# Design review: a minibinder against a Streptomyces tetratricopeptide repeat protein

The binder covered a mostly helical surface of a Streptomyces tetratricopeptide repeat protein, where aromatic and aliphatic patches lay among charged and polar side chains.

Target sequence: MAVDQGRFLGPDHPDTLQSRHMHAFYLDIAGQHAQAAGLMTGVLADRRRILGPDHDETLRSGQLHALFLGKGGDHAEAARLLAQNALDRARVLGPDHRSTLWSRHLHADFVHAAGDHAQARRLMAGVVADLARVLGPDHSATRSSRHVLETYLSVSQSPTTAGQQPS

The starting binder had two helices joined by a loop: MKKKTKEELEAELQYQIERFRYFKKIFDDGFEDLENNFSDDPEEYIEYAREKLKELEKYAERLRKIARRIRELAEEIEEAA

A model of the two together, with the target as the first chain:
Amino acid sequence: MAVDQGRFLGPDHPDTLQSRHMHAFYLDIAGQHAQAAGLMTGVLADRRRILGPDHDETLRSGQLHALFLGKGGDHAEAARLLAQNALDRARVLGPDHRSTLWSRHLHADFVHAAGDHAQARRLMAGVVADLARVLGPDHSATRSSRHVLETYLSVSQSPTTAGQQPS
Amino acid sequence: MKKKTKEELEAELQYQIERFRYFKKIFDDGFEDLENNFSDDPEEYIEYAREKLKELEKYAERLRKIARRIRELAEEIEEAA
Repeated sequence: MAVDQGRFLGPDHPDTLQSRHMHAFYLDIAGQHAQAAGLMTGVLADRRRILGPDHDETLRSGQLHALFLGKGGDHAEAARLLAQNALDRARVLGPDHRSTLWSRHLHADFVHAAGDHAQARRLMAGVVADLARVLGPDHSATRSSRHVLETYLSVSQSPTTAGQQPS
Repeated sequence: MKKKTKEELEAELQYQIERFRYFKKIFDDGFEDLENNFSDDPEEYIEYAREKLKELEKYAERLRKIARRIRELAEEIEEAA
């Protein structure tokens, strides 16, 4: 009985964590990126403790935490965290899983935002190639990542393009 | 009418757990679509995300109500000895 109540209503219950995760996403959509990152720090820590570092929900919180930091201006830290998240997802879900490819897309985009445009182009080109192989060259995900890559090729060193995520 | 038996409460509890799992799946799938969206149009994505989050909020509220009912049923079953 107490276990069932804890599973559904306690502070450690996965659905309570999902509600906090959703709230952070709401804050980010409303433009409050730093607040969203702050809230997600707690959710991520709790999910790592309760579900483990390799659980799908933990990896999703980690990706959004990094995204919110990067949208809040912490481009280099976001890139670092997304590189690790992509590696973890590749290990857990496989290198061709859409979630793995999405984390790699975000990693490349924040590498670009942090000013390493040459590396960002190489990373994003790899993502486009893998999306084309896995989903086809005309799939919307492939086209979307290719579009972002094209913006890298046409942009001088400008930090303003880094704050707008194509997603 | 008479109080529900322990067996009736346990059946109701199982029904509510199944309801919770059903709506949880819909909620989780919808949220995952938002999180893994490859859109290259940020303004269009933000508009889509706002509307989708309103929809998911309704599921979240329903899930909270079902969770409360599950807790209440568990307590009633425990007291029914």

All structures and binding changes came from computational prediction, and none was measured. Each design made replacements in the parent sequence, the best binder at that point.

## 1. Phe38→His

Phe38→His was predicted to be strongly unfavorable for binding. From the binder's loop, phenylalanine had nestled against target Leu101, Trp102, His105, Leu131 and Ala141. The histidine design could not be placed reliably, plausibly because a smaller, polar ring suited this largely hydrophobic pocket poorly. Phe38 stayed.

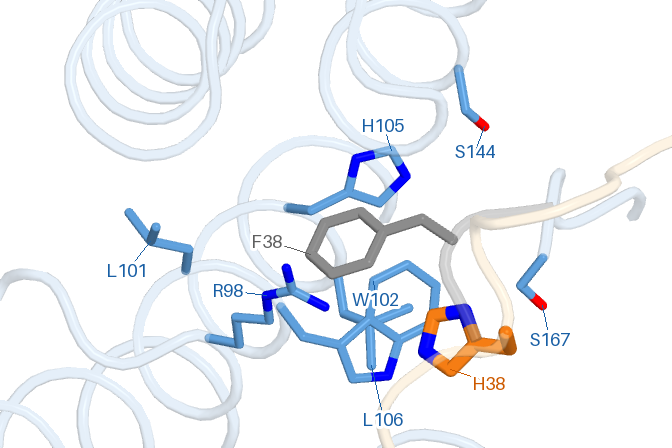
Phe38→His overlaid on the parent pose near target Leu101, Trp102 and His105, with the old side chain gray, the new one orange and target residues blue. Here and below, any dashes link polar atoms that lie close in one sampled model; the text goes by what most predictions agree on, which may be fewer bonds.

## 2. Phe27→Ala

Phe27→Ala was expected to leave binding about as it was. Alanine gave up this first-helix position's packing against target Gln18 and Met22, while binder Phe31 lost target Phe25 and binder Arg50 lost target Ile29. The contacts did not explain why this cost so little. The replacement was not kept.

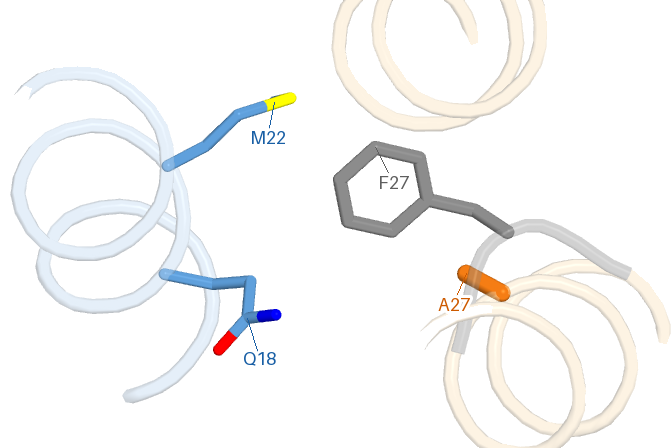
Phe27→Ala beside target Gln18 and Met22.

## 3. Asn36→Asp + Phe38→Tyr

The prediction flagged Asn36→Asp + Phe38→Tyr for a possible affinity loss. In the loop, Asn36 had hydrogen-bonded to target Ser99 and, like Phe38, rested against target Trp102. No dependable pose emerged, and this design alone could not separate the added charge from the added hydroxyl. The parent sequence stood.

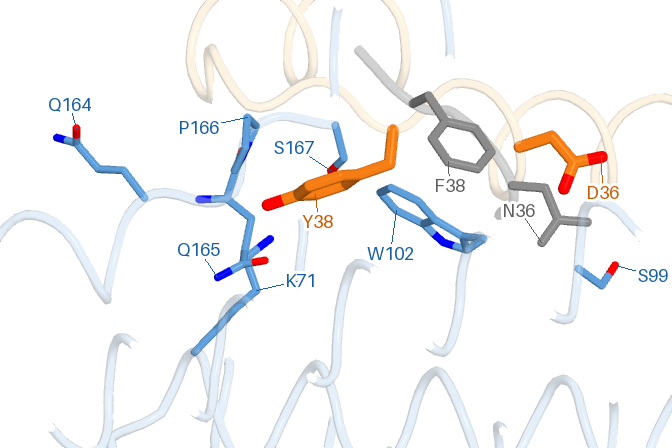
Asn36→Asp + Phe38→Tyr overlaid on the parent pose, near target Ser99 and Trp102.

## 4. Asp40→His + Glu75→Asp

Asp40→His + Glu75→Asp was computed to be neutral for binding. Histidine preserved the loop's contact with target His147 but not its backbone hydrogen bond to target Ser144, and binder Arg50 lost target Ile29. Position 75, on the second helix, had no lasting contact either way. The lost interactions appeared dispensable, but neither replacement was adopted.

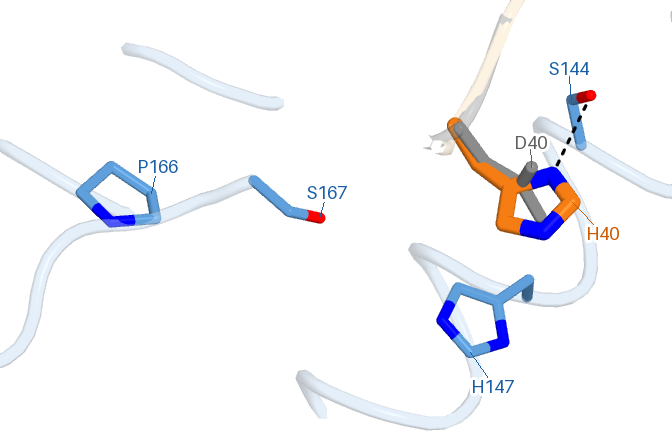
Asp40→His beside target Ser144 and His147.

## 5. Leu34→Phe

Leu34→Phe was expected to weaken binding greatly. Leucine, near the end of the first helix, had lain against target Phe25, whereas the new design's position was uncertain. Both side chains are hydrophobic, so the ring's bulk or shape was the likelier problem. Leu34 was retained.

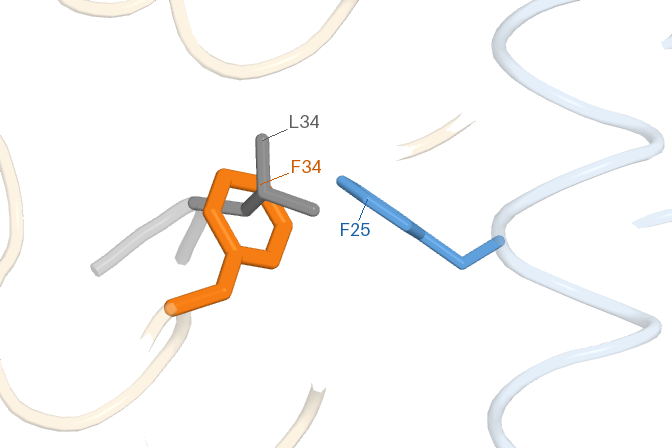
Leu34→Phe beside target Phe25.

## 6. Phe38→Tyr

Phe38→Tyr alone drew a flag for a possible loss of predicted affinity. Phenylalanine's fit beside target Trp102 again gave way to an unreliable pose, so tyrosine was enough to account for the setback in design 3. Its hydroxyl may have been too polar or too bulky for the pocket. The parent sequence was unchanged.

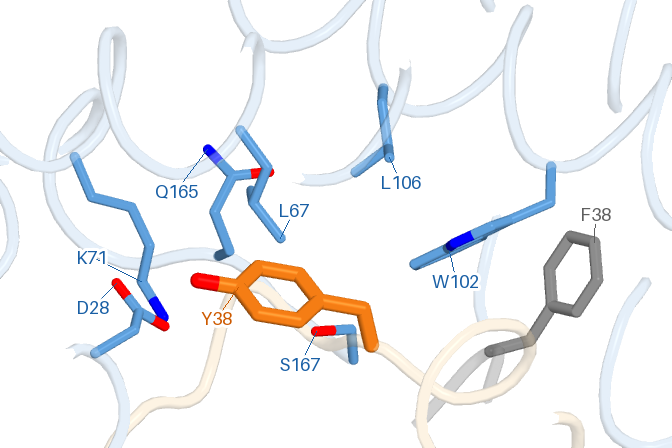
Phe38→Tyr overlaid on the parent pose, near target Leu67, Trp102 and Leu106.

## 7. Phe20→Tyr + Phe31→Met

Phe20→Tyr + Phe31→Met was modelled as favorable for binding. On the first helix, position 20 traded packing against target Phe8 for a hydrogen bond to target Asp15, which a tyrosine hydroxyl can donate. Met31 still touched target Met22 but gave up the ring's contacts with target His21 and Phe25. Binder Leu53 also gained a backbone hydrogen bond to target Tyr26. The new bonds may have outweighed the lost packing, though neither replacement was tested alone. Both entered the parent sequence.

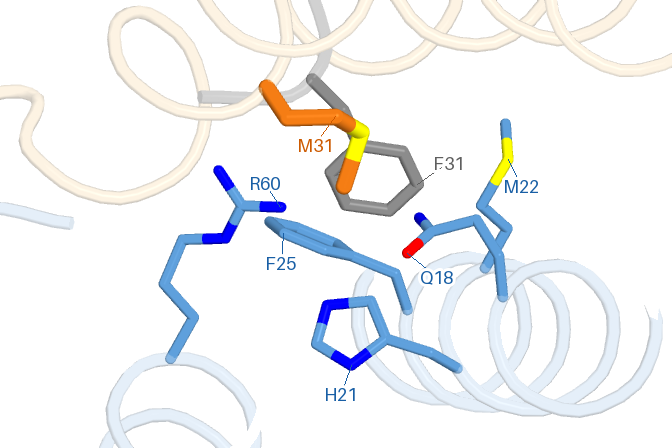
Phe31→Met among target His21, Met22 and Phe25.

## 8. Leu34→Tyr + Arg64→Lys

Leu34→Tyr + Arg64→Lys was expected to weaken binding sharply. Leu34 had contacted target Phe25, while second-helix Arg64 had touched target Asp15 and hydrogen-bonded to target Ser19. The new complex could not be modelled with confidence. Design 5 made the ring at position 34 a suspect, although lysine may have contributed. Both were discarded.

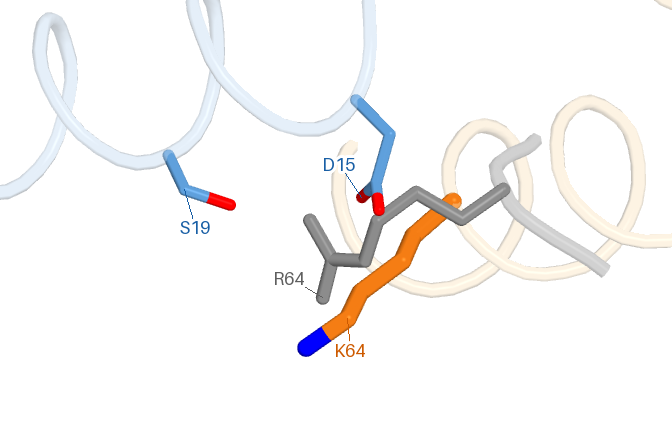
Arg64→Lys beside target Asp15 and Ser19.

## 9. Tyr45→Thr

Tyr45→Thr was flagged for a possible drop in computed affinity. This second-helix tyrosine had only grazed target Phe25, and threonine made no persistent contact. So small a contact hardly explained the result, though β-branched threonine may have supported the helix less well. Tyr45 remained.

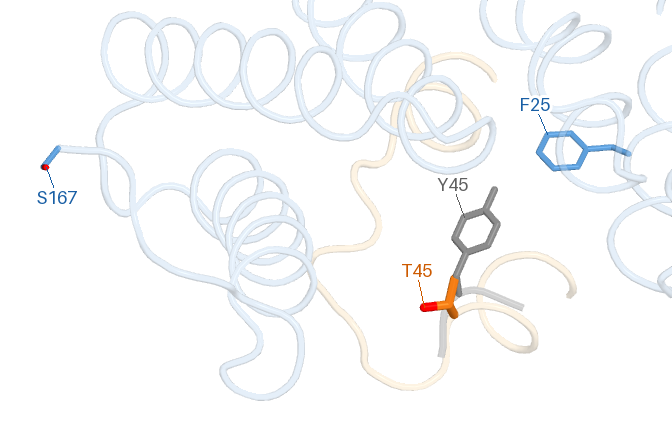
Tyr45→Thr near target Phe25 and Ser167.

## 10. Ala49→Arg + Arg71→His

Ala49→Arg + Arg71→His, both on the second helix, was predicted to be unfavorable for binding. Arg49 kept alanine's contact with target Ile29 but brought a positive charge near target Lys71. Binder position 71 switched from target Leu9 to Phe8, and binder Glu35 lost a backbone hydrogen bond to target Gln63. Repulsion was a plausible cause, but was not isolated. Neither replacement was kept.

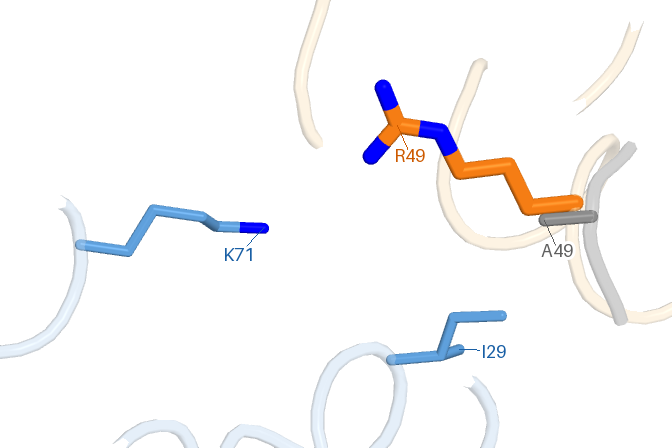
Ala49→Arg beside target Ile29 and Lys71.

## 11. Asn36→Asp

Asn36→Asp was expected to improve binding. Aspartate kept asparagine's contacts with target Ser99 and Trp102, and added salt bridges to target Arg60 and Arg89, a hydrogen bond to target Gln63 and a backbone hydrogen bond to target Arg98. Binder Glu32 also gained packing against target Arg60.

A negative charge on a side chain of nearly unchanged size apparently suited this arginine-rich patch. In design 3, the accompanying tyrosine had probably masked that benefit. Asp36 was carried forward.

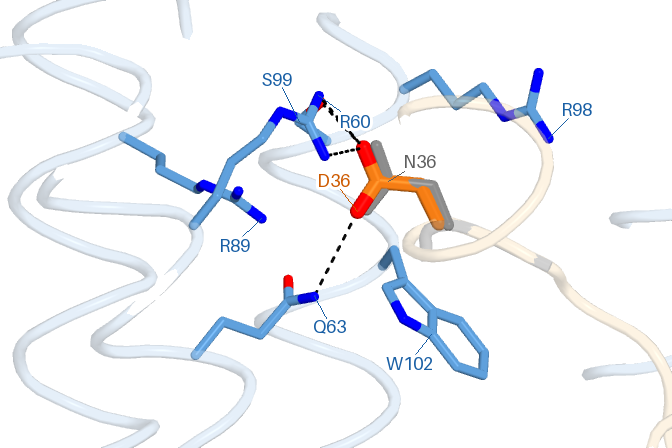
Asn36→Asp among target Arg60, Gln63, Arg89, Arg98, Ser99 and Trp102.

## 12. Arg64→Met

The prediction flagged Arg64→Met for a possible affinity gain. Methionine lost arginine's hydrogen bond to target Ser19 but stayed against target Leu9, which may have preferred an uncharged, hydrophobic neighbor. Elsewhere, binder Glu57 gained packing against target Tyr26, while binder Met31 lost target Met22. Met64 joined the parent sequence.

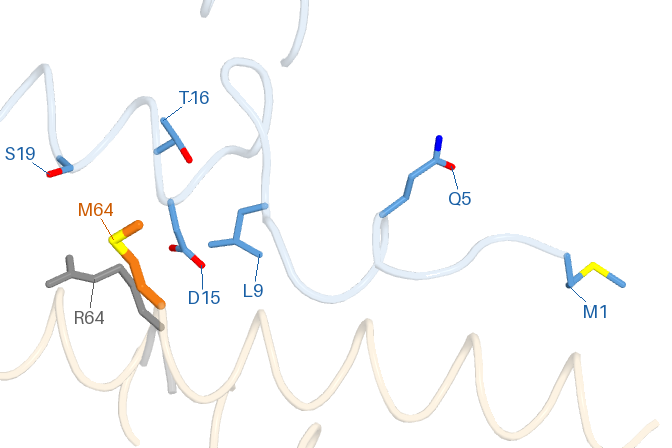
Arg64→Met near target Leu9, Asp15 and Ser19.

## 13. Ala74→Leu

Ala74→Leu was computed to be unfavorable for binding. Alanine, late in the second helix, had made no stable contact, whereas leucine reached target Gln5. However, binder Ala67 and Arg68 lost their packing against target Leu9, and binder Arg71 lost its hydrogen bond to that residue's backbone. The extra bulk may have nudged the helix off the target loop. Ala74 stayed.

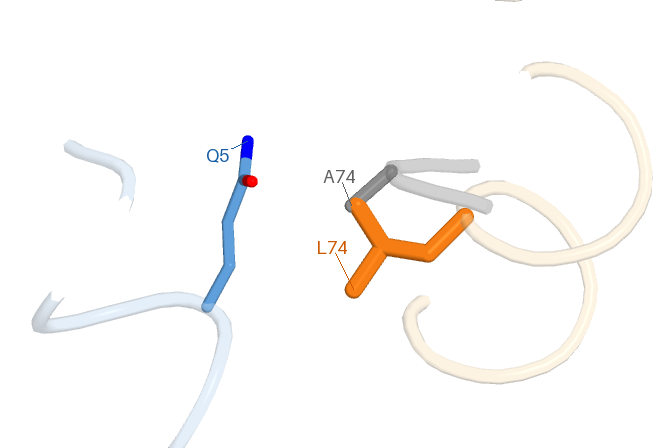
Ala74→Leu beside target Gln5.

## 14. Asn37→Ser

Asn37→Ser was expected to leave binding essentially unchanged. In the loop, both residues only brushed target Arg98 and Trp102, so exchanging small polar side chains probably altered little. Serine was not adopted.

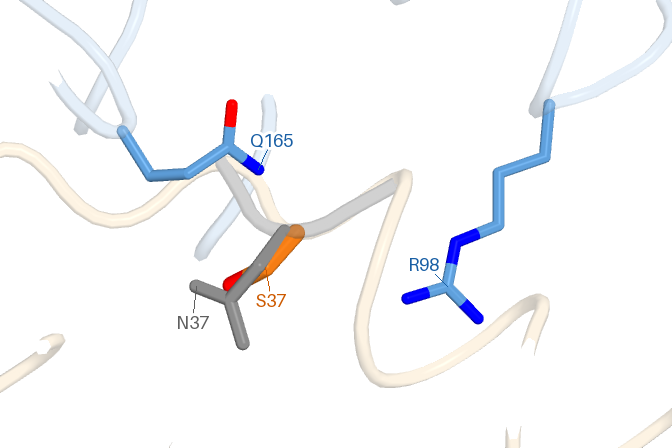
Asn37→Ser near target Arg98 and Gln165.

## 15. Glu35→Asp + Phe38→Tyr

Glu35→Asp + Phe38→Tyr drew a flag for a possible large loss of predicted affinity. At the end of the first helix, Glu35 had formed a salt bridge with target Arg60, hydrogen-bonded to target His21 and packed against target Phe25 and Leu64. It had also made backbone hydrogen bonds to target Gln63 and Trp102, while Phe38 filled its pocket. The new design had no trustworthy pose, and either replacement could have contributed. Both were dropped.

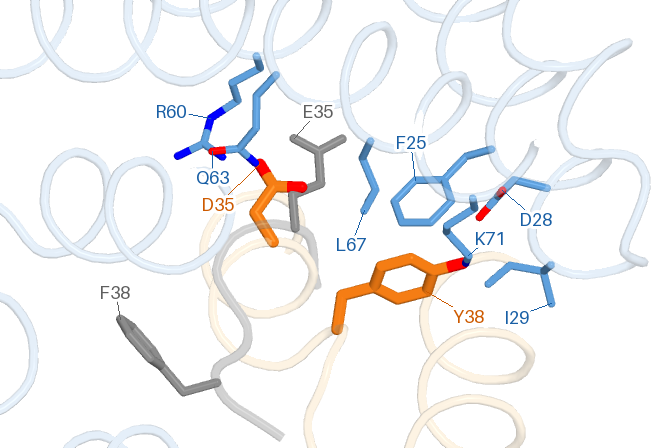
Glu35→Asp + Phe38→Tyr overlaid on the parent pose, near target Phe25, Arg60 and Gln63.

## 16. Glu35→Asp

Glu35→Asp alone was modelled as strongly unfavorable for binding. Even with Phe38 intact, no reliable placement was found. Aspartate keeps the charge but is one methylene shorter, suggesting that glutamate's reach was needed to engage target His21 and Arg60 together. Glu35 was retained.

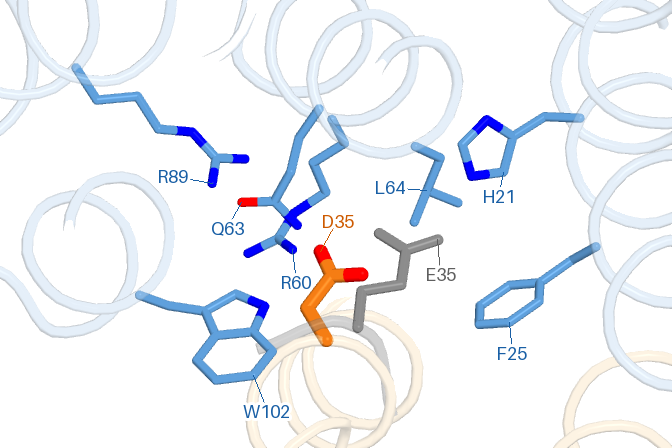
Glu35→Asp overlaid on the parent pose, among target His21, Phe25, Arg60 and Leu64.

## The resulting binder

Design 12 was the best overall, with predicted binding far better than at the start. It carried Phe20→Tyr + Phe31→Met + Asn36→Asp + Arg64→Met.

Final sequence: MKKKTKEELEAELQYQIERYRYFKKIFDDGMEDLEDNFSDDPEEYIEYAREKLKELEKYAERLMKIARRIRELAEEIEEAA

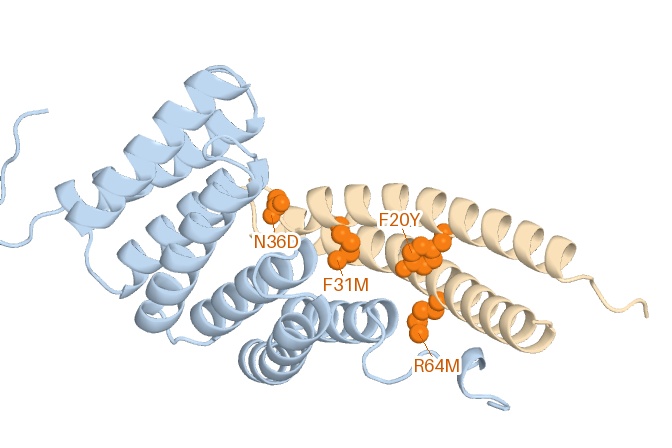
The final complex, with the target pale blue, the binder pale orange and side chains that differ from the start as orange spheres.

## What the predictions favored

The interface appeared to rest on the end of the binder's first helix and the adjoining loop. The predictions favored leucine at 34 against target Phe25, glutamate at 35 reaching target His21 and Arg60, aspartate at 36 pairing with target Arg60 and Arg89, and phenylalanine at 38 in the pocket beside target Trp102. Farther out, they favored methionine at 64 against target Leu9 and, as a pair, Tyr20 and Met31. Binder positions 27, 37, 40 and 75 tolerated the replacements tried.

The predictions argued against aromatic rings at binder position 34, a shorter acid at 35, polar rings at 38, threonine at 45 and leucine's bulk at 74. Positive charge near target Lys71 also looked worth avoiding, although that evidence came only from a paired replacement.